The target was the HlyD family efflux transporter periplasmic adaptor subunit from a Phycisphaerales bacterium.

Target sequence: MSVDQMTEAVAKGILEEVREDRIVLSIPHTDYQLHLVPTVPAAQLQPKLGKRVKGTIHAKALRIHPATGGGRFIEPVWGTPRIVAGKVLSADPEQKHAVIDLTVPFVVRTMDEQVFDGIIEPGRLVNFYVETGSSFTPLDG

Starting nanobody, numbered sequentially along its chain: EVQLVESGGGLVQAGGSLRLSCVASGITISLHAMAWYRQPPGNERDWVATIFLGITAYADSVKGRFTVSRDNAKNTLYLQMNSLEPEDTATYYCWDANNRIWGQGTLVTVSS

Predicted complex (target, then binder):
Amino acid sequence: MSVDQMTEAVAKGILEEVREDRIVLSIPHTDYQLHLVPTVPAAQLQPKLGKRVKGTIHAKALRIHPATGGGRFIEPVWGTPRIVAGKVLSADPEQKHAVIDLTVPFVVRTMDEQVFDGIIEPGRLVNFYVETGSSFTPLDG
Amino acid sequence: EVQLVESGGGLVQAGGSLRLSCVASGITISLHAMAWYRQPPGNERDWVATIFLGITAYADSVKGRFTVSRDNAKNTLYLQMNSLEPEDTATYYCWDANNRIWGQGTLVTVSS
Repeated sequence: MSVDQMTEAVAKGILEEVREDRIVLSIPHTDYQLHLVPTVPAAQLQPKLGKRVKGTIHAKALRIHPATGGGRFIEPVWGTPRIVAGKVLSADPEQKHAVIDLTVPFVVRTMDEQVFDGIIEPGRLVNFYVETGSSFTPLDG
Repeated sequence: EVQLVESGGGLVQAGGSLRLSCVASGITISLHAMAWYRQPPGNERDWVATIFLGITAYADSVKGRFTVSRDNAKNTLYLQMNSLEPEDTATYYCWDANNRIWGQGTLVTVSS
């Protein structure tokens, strides 16, 4: 992942809750409150409670399709992400990853058999289901 | 202009059933992620169910009791609610995730 791809993958939010197995990240200028699994111990995040945080959001996608409707969304608005739509920022078919702007960027791992050509390319609109357990990895700073 | 109009709410005894409807105009619901949310009295609005393309997702609290569906010819979203409990008492809202549009809501009261 290039430096530019790493920058576009940075999610910014307000850390609303920290629990052992779950955080709640609110996304500024939206109604979204995302329930995410922290990849670091809760004690490391606790000092940032109520504050702005930066990190990467990681999700595992089922089959990714060309978008059928307009707009970007995450469903549910409050909860664990399940159904999403957005714009591809970057794609890596060899590593089976894509960075997708779902109103907030997600680093998405695809199924091994996912076709990228004509579907997962920068600027394309996609929609897909994600497995439960999308995670948050904080960045230092 | 997109409008979502819910109906079918009312008073029902615990263990009973209701079917909610949401008639949409200004969109083709078969192409959108459509959802039901509910707001219990004095509480925040909570997710209930979402249908997108033919796959459904449900909140744990309603799995096995509620079914979201749609009738594309009528451009109508449904929520079939069975085995109702007093904790299901809420105003139920239709939601178009693609356009971020809420309906007006329909009140469901489940008495013990």

Every structure and binding outcome here was computed rather than measured.

We began with A35E and N98D. Bearing these mutations, the binder was predicted to bind far less strongly, and no reliable complex emerged. Its Ala35 had grazed the target's Glu75, while Asn98 in CDR3 had hydrogen-bonded to the backbone of target Gly70 and rested against Phe73. A new acid beside Glu75 could be repelled, and aspartate lacks asparagine's hydrogen-bond donor, so either mutation might have been responsible.

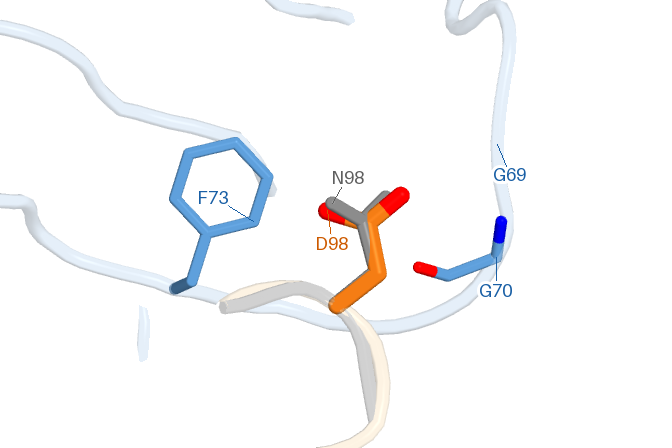
N98D overlaid on the starting pose near target Gly70 and Phe73, with the old side chain gray, the new one orange and target residues blue. In every panel, a dashed line is a polar contact in that particular model; a bond that most other predictions lack is treated as absent in the text.

The next round combined A33G in CDR1 with L53A in CDR2, and the modelled complex seemed more tightly bound. Position 33 went from resting on the target's Phe73 to just brushing it, and position 53 left Thr68 for a faint contact with Asn127. Meanwhile, binder Ile55 gained the target's Ile83 and Phe128, and binder Ala57 reached Ile83, although Phe52 lost that contact. Smaller side chains may have let CDR2 settle differently against the target's strands. This pair became the parent, the best design so far, on which further mutations were made.

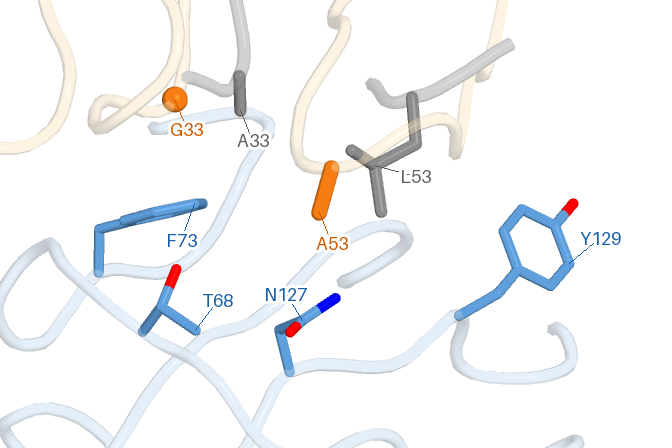
A33G and L53A, with target Thr68, Phe73, Asn127 and Tyr129.

Then came T50I and A97Y. The predicted interaction suffered badly, leaving no dependable pose. The binder's Thr50 had hydrogen-bonded to target Glu75 and touched Ile83, and its Ala97 had fitted against Phe73 and Glu75. Isoleucine removed the bonding hydroxyl, and tyrosine put a large ring where a methyl group had sufficed. Both were plausible costs.

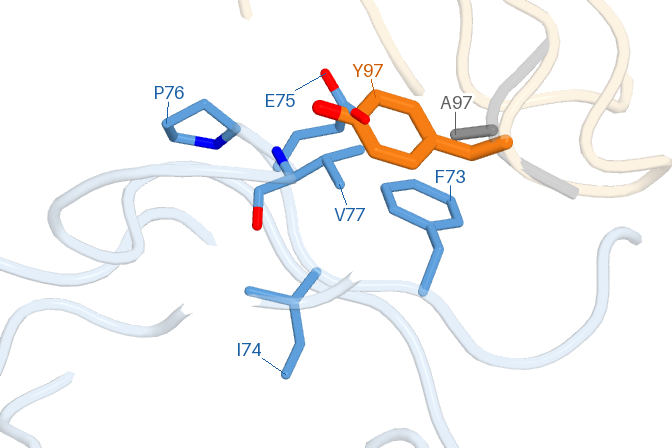
A97Y overlaid on the parent's pose, near target Phe73, Glu75 and Val77.

A53S with N98E rendered the binder less potent in the prediction. Ser53, like the alanine, only skimmed the target's Asn127. Glu98 kept the contact with target Phe73, added Gly70 and hydrogen-bonded to the backbone of Gly71. The contacts therefore did not explain the decline, though holding a charge against that uncharged loop may have been costly.

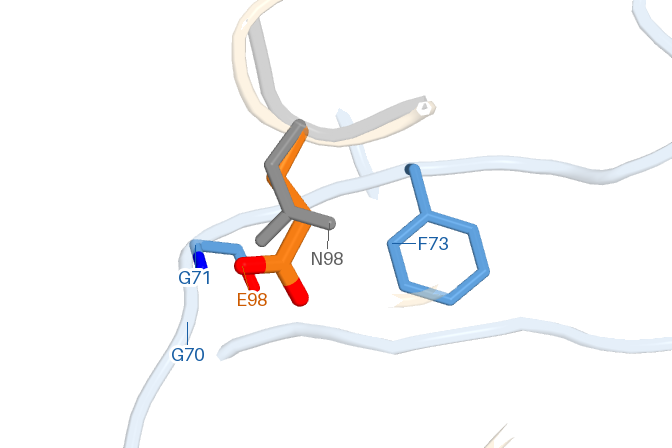
N98E beside target Gly70, Gly71 and Phe73.

For T56I with N98S, the computed verdict was an improvement on the parent. The binder's Thr56 had lain at the fringe of target Ile83 and Tyr129, whereas Ile56 hydrogen-bonded to Tyr129 through its own backbone. Ser98 gave up Phe73 to nestle against target Gly70 and bond to its backbone. Binder Phe52 also gained Gly70, and Ile55 gained Asn127. A short hydroxyl side chain plausibly suited a glycine-rich loop, where the backbone is the main partner on offer, but the credit belonged to the pair. Both were carried forward.

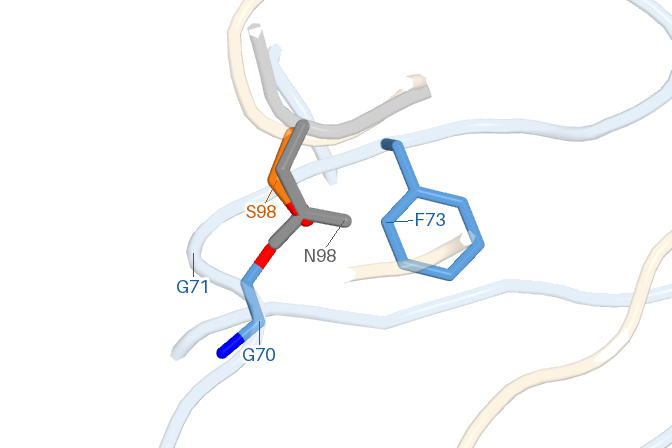
N98S beside target Gly70, Gly71 and Phe73.

Bearing F52K and I55K, the binder was expected to bind much less strongly, and it found no convincing position. In the parent, Phe52 had spanned the target's Ala67, Gly70, Phe73, Ala85 and Asn127, and Ile55 had covered Ile83, Asn127, Phe128 and Tyr129. This surface was largely nonpolar, so lysines would probably have shed water there with no acidic partner to compensate.

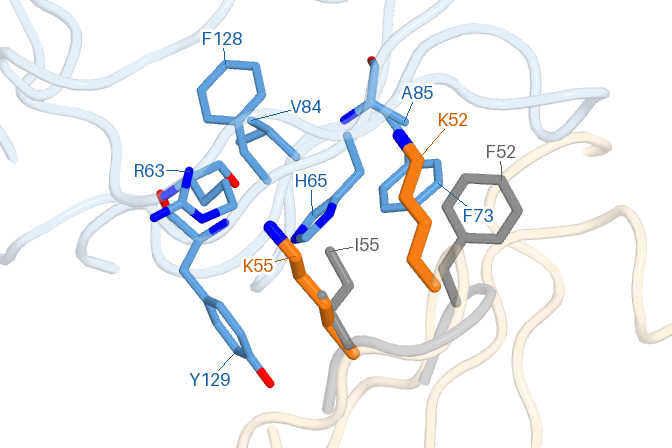
F52K and I55K overlaid on the parent's pose, near target Phe73, Ala85, Phe128 and Tyr129.

With I55L alone, the predicted complex seemed more tightly bound. Leucine met the same target residues as isoleucine: Ile83, Asn127, Phe128 and Tyr129. The two side chains are equal in size but branch at different points, so I would infer a better fit of shape, which the contacts alone could not show. Leu55 joined the parent.

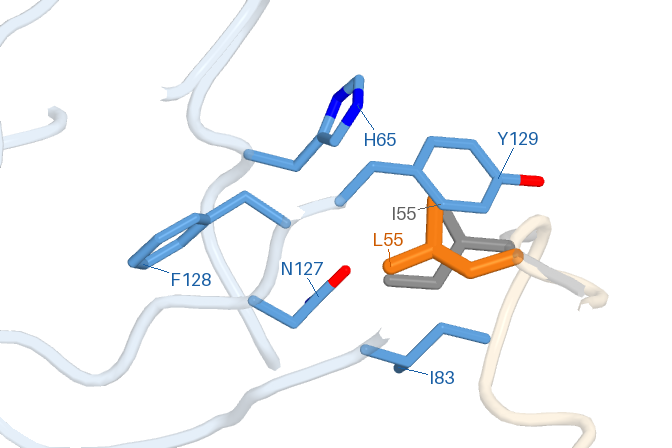
I55L among target Ile83, Asn127, Phe128 and Tyr129.

Next were L31E and R100K, and the modelled interaction was essentially unaffected. Binder position 31 bonded to target Gly70 backbone to backbone, which glutamate managed just as leucine had. Arg100 had only grazed the target's His29, Thr30, Tyr32 and Thr103, while Lys100 lay against Tyr32 and bonded to the backbone of Arg72. Those closer contacts brought no net gain, and the parent stayed.

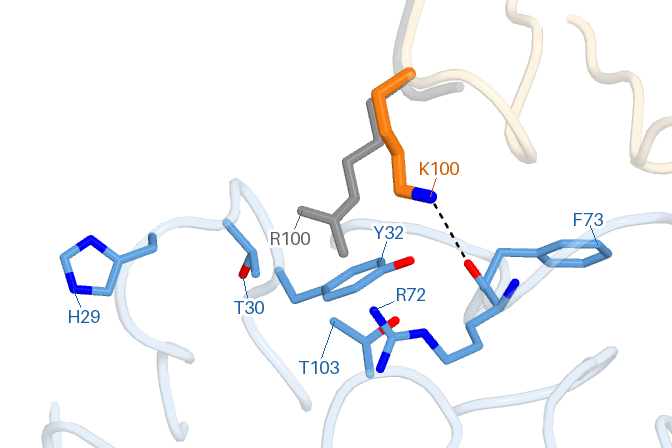
R100K near target Tyr32, Arg72 and Thr103.

W95R and R100H rendered the binder neither more nor less potent, by prediction. In CDR3, Trp95 had hydrogen-bonded to the target's Glu75 and leaned on Val77. Arginine kept the Val77 contact and formed a salt bridge with Glu75, while His100 settled against target Tyr32. Position 95 apparently accepted either long side chain able to donate a hydrogen bond, but the pair was not kept.

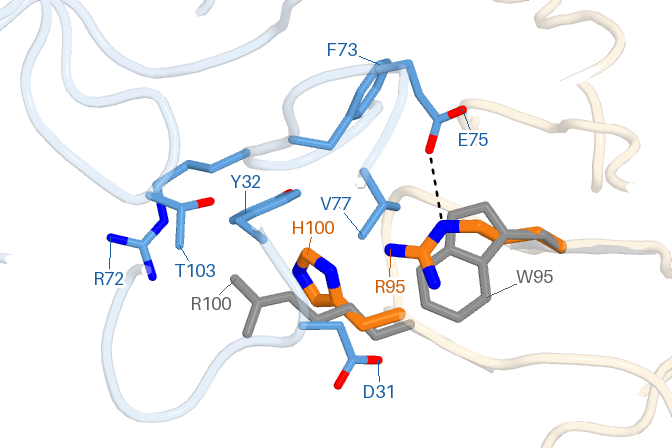
W95R and R100H, with target Tyr32, Glu75 and Val77.

For G54S, the computed binding was about level with the parent's. Glycine and serine at this CDR2 position both made only glancing contact with target Tyr129, so the added hydroxyl seemed to have little to work with. Gly54 remained.

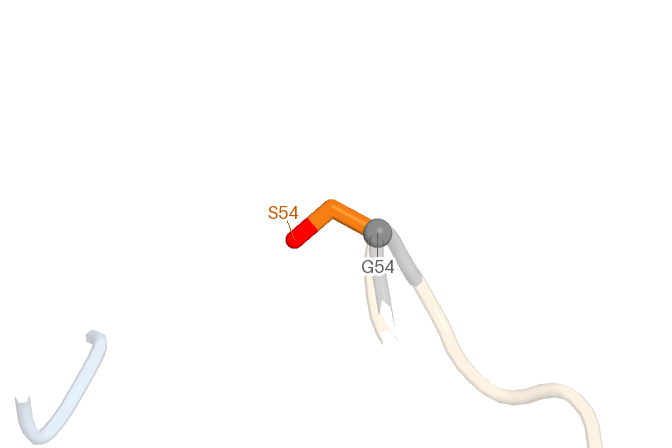
G54S, with no target residue close enough to be drawn.

Bearing H32Y and R100A, the binder was predicted to bind far more weakly, with no trustworthy pose. Its His32 had only brushed target Gly70, and Arg100 had been at the edge of the interface. Such light contacts did not explain so large a loss. Tyrosine might have crowded the target's glycine-rich loop, or alanine might have removed support for CDR3.

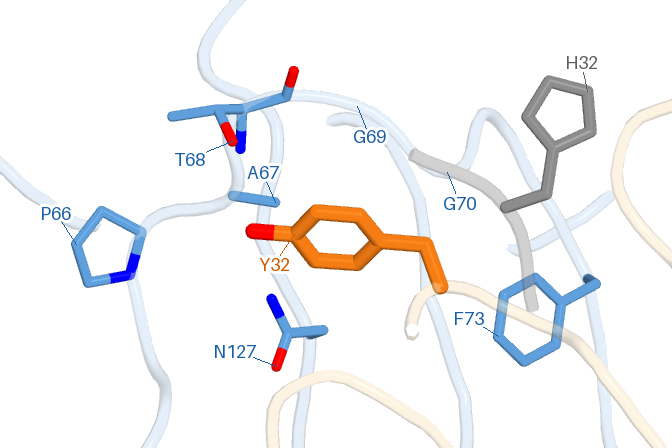
H32Y overlaid on the parent's pose, near target Thr68, Gly69, Gly70 and Phe73.

With I56H and R100T, the modelled complex seemed much more loosely bound and could not be placed reliably. Binder Ile56 had bonded to target Tyr129 through its backbone, which histidine could in principle also do, and Arg100 had little direct contact to lose. The cause was unclear, although position 100 had again lost a basic side chain.

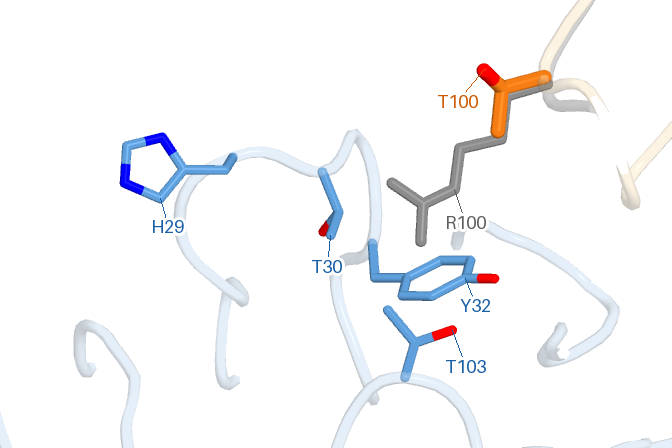
R100T overlaid on the parent's pose, near target His29, Thr30, Tyr32 and Thr103.

The following round enlarged neighbouring CDR3 residues with A97W and S98L. The predicted interaction suffered severely, and no credible complex formed. Ala97 had sat snugly against the target's Phe73 and Glu75, so tryptophan, like tyrosine earlier, may simply have lacked room. Leucine also removed the hydroxyl that Ser98 could offer the backbone of target Gly70.

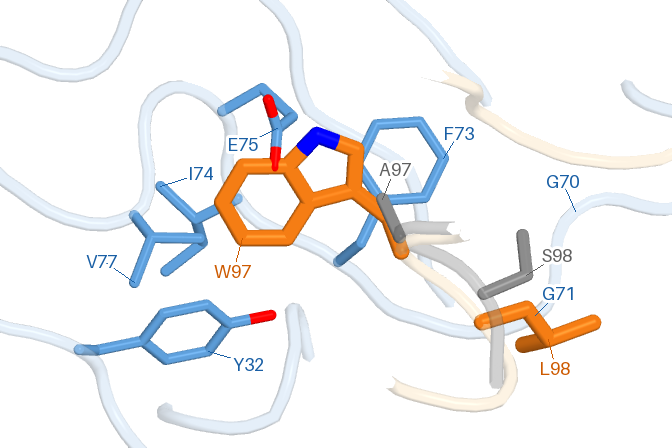
A97W and S98L overlaid on the parent's pose, near target Gly70, Phe73 and Glu75.

G33A with L55T rendered the binder far less potent in the model. Ala33 regained its contact with target Phe73. Thr55 held on to the target's Ile83 and Tyr129 but lost Asn127 and Phe128, and binder Phe52 slipped off Ala85. The smaller, polar threonine probably covered this patch poorly, although the restored methyl at position 33 could also have shifted the fit.

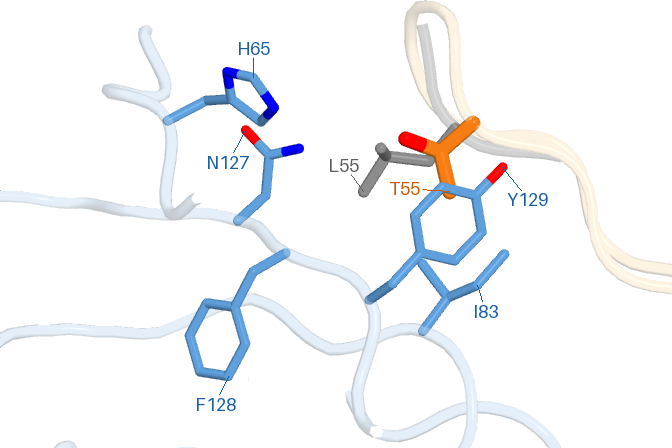
L55T with target Ile83, Asn127, Phe128 and Tyr129.

For L55F with R100Y, the computed binding fell far below the parent's, and the pose became uncertain. Phenylalanine kept binder position 55 hydrophobic, but its rigid ring may not have fitted where leucine lay among target Ile83, Asn127, Phe128 and Tyr129. Tyrosine also replaced the basic residue at position 100, so we could not blame the ring alone.

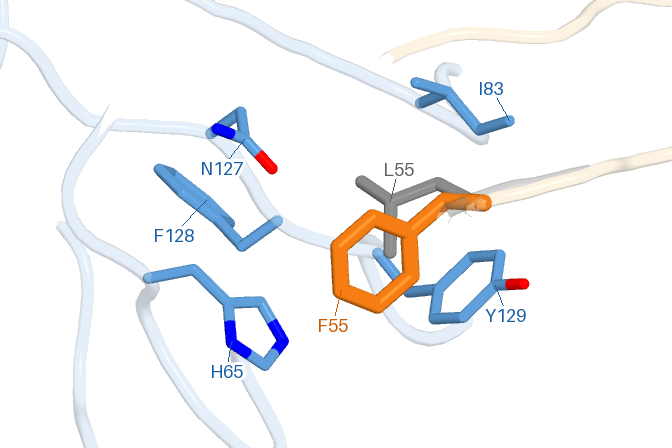
L55F overlaid on the parent's pose, near target Ile83, Asn127, Phe128 and Tyr129.

Bearing I56T and S98N, which restored the starting residues, the binder was predicted to bind less strongly. Thr56 kept the backbone bond to target Tyr129, so that bond did not require isoleucine. Asn98 touched the target's Gly70 and Phe73 but lost serine's hydrogen bond. Binder Phe52 also lost target Gly69, and binder Lys63 came near the like-charged target Arg82. This supported the earlier pair again without separating its members.

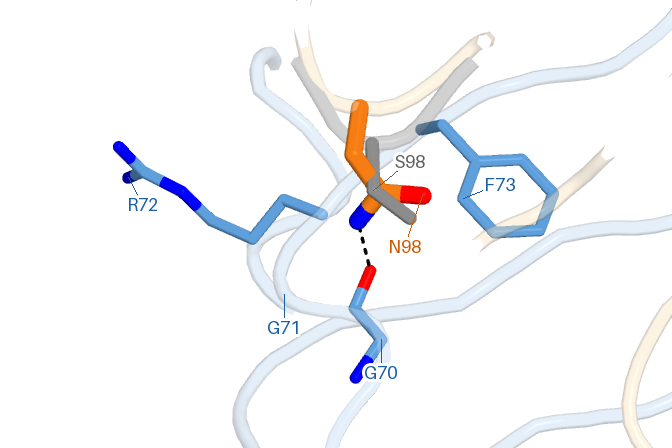
S98N beside target Gly70, Gly71, Arg72 and Phe73.

The best design overall thus carried A33G, L53A, I55L, T56I and N98S. It had a confidently modelled interface and was predicted to bind far better than the start.

Final sequence: EVQLVESGGGLVQAGGSLRLSCVASGITISLHGMAWYRQPPGNERDWVATIFAGLIAYADSVKGRFTVSRDNAKNTLYLQMNSLEPEDTATYYCWDASNRIWGQGTLVTVSS

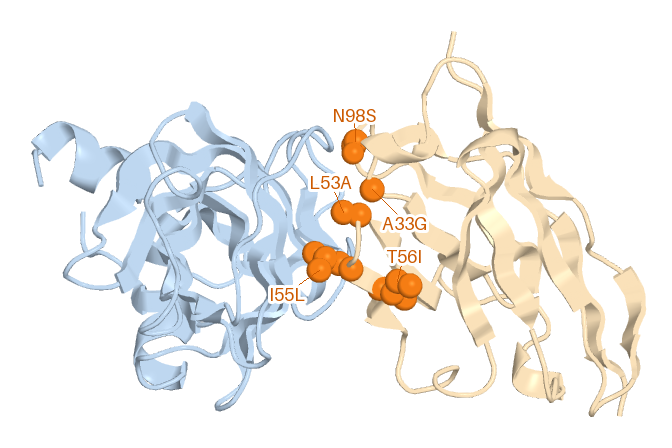
The final complex, with the target pale blue, the binder pale orange and side chains that differ from the start as orange spheres.

So what did this target want? The predictions favored hydrophobic cover from CDR2, with Phe52 across the target's Gly69, Gly70, Phe73, Ala85 and Asn127, and a medium-sized aliphatic residue at 55 against Ile83, Asn127, Phe128 and Tyr129. Leucine there was the only gain traced to a single mutation. The target's Glu75 took hydrogen bonds from binder Tyr37, Thr50 and Trp95, with arginine tolerated at 95. Framework residues Tyr37, Arg45, Trp47 and Trp102 enclosed the target's loop from Pro76 to Trp78, though they were never varied.

Elsewhere the predictions favored small residues: Gly33 together with Ala53, Ala97 against target Phe73, and Ser98 at the glycine-rich loop, paired with Ile56. Binder positions 31 and 56 bonded through their backbones, and position 100 tolerated lysine or histidine in place of arginine.

The things to avoid came from paired mutations, so each remains a suspicion. The predictions disfavored acids at binder positions 35 and 98, lysines at 52 and 55, threonine or phenylalanine at 55, large rings at 97, loss of the hydroxyl at 50, and alanine, threonine or tyrosine at 100.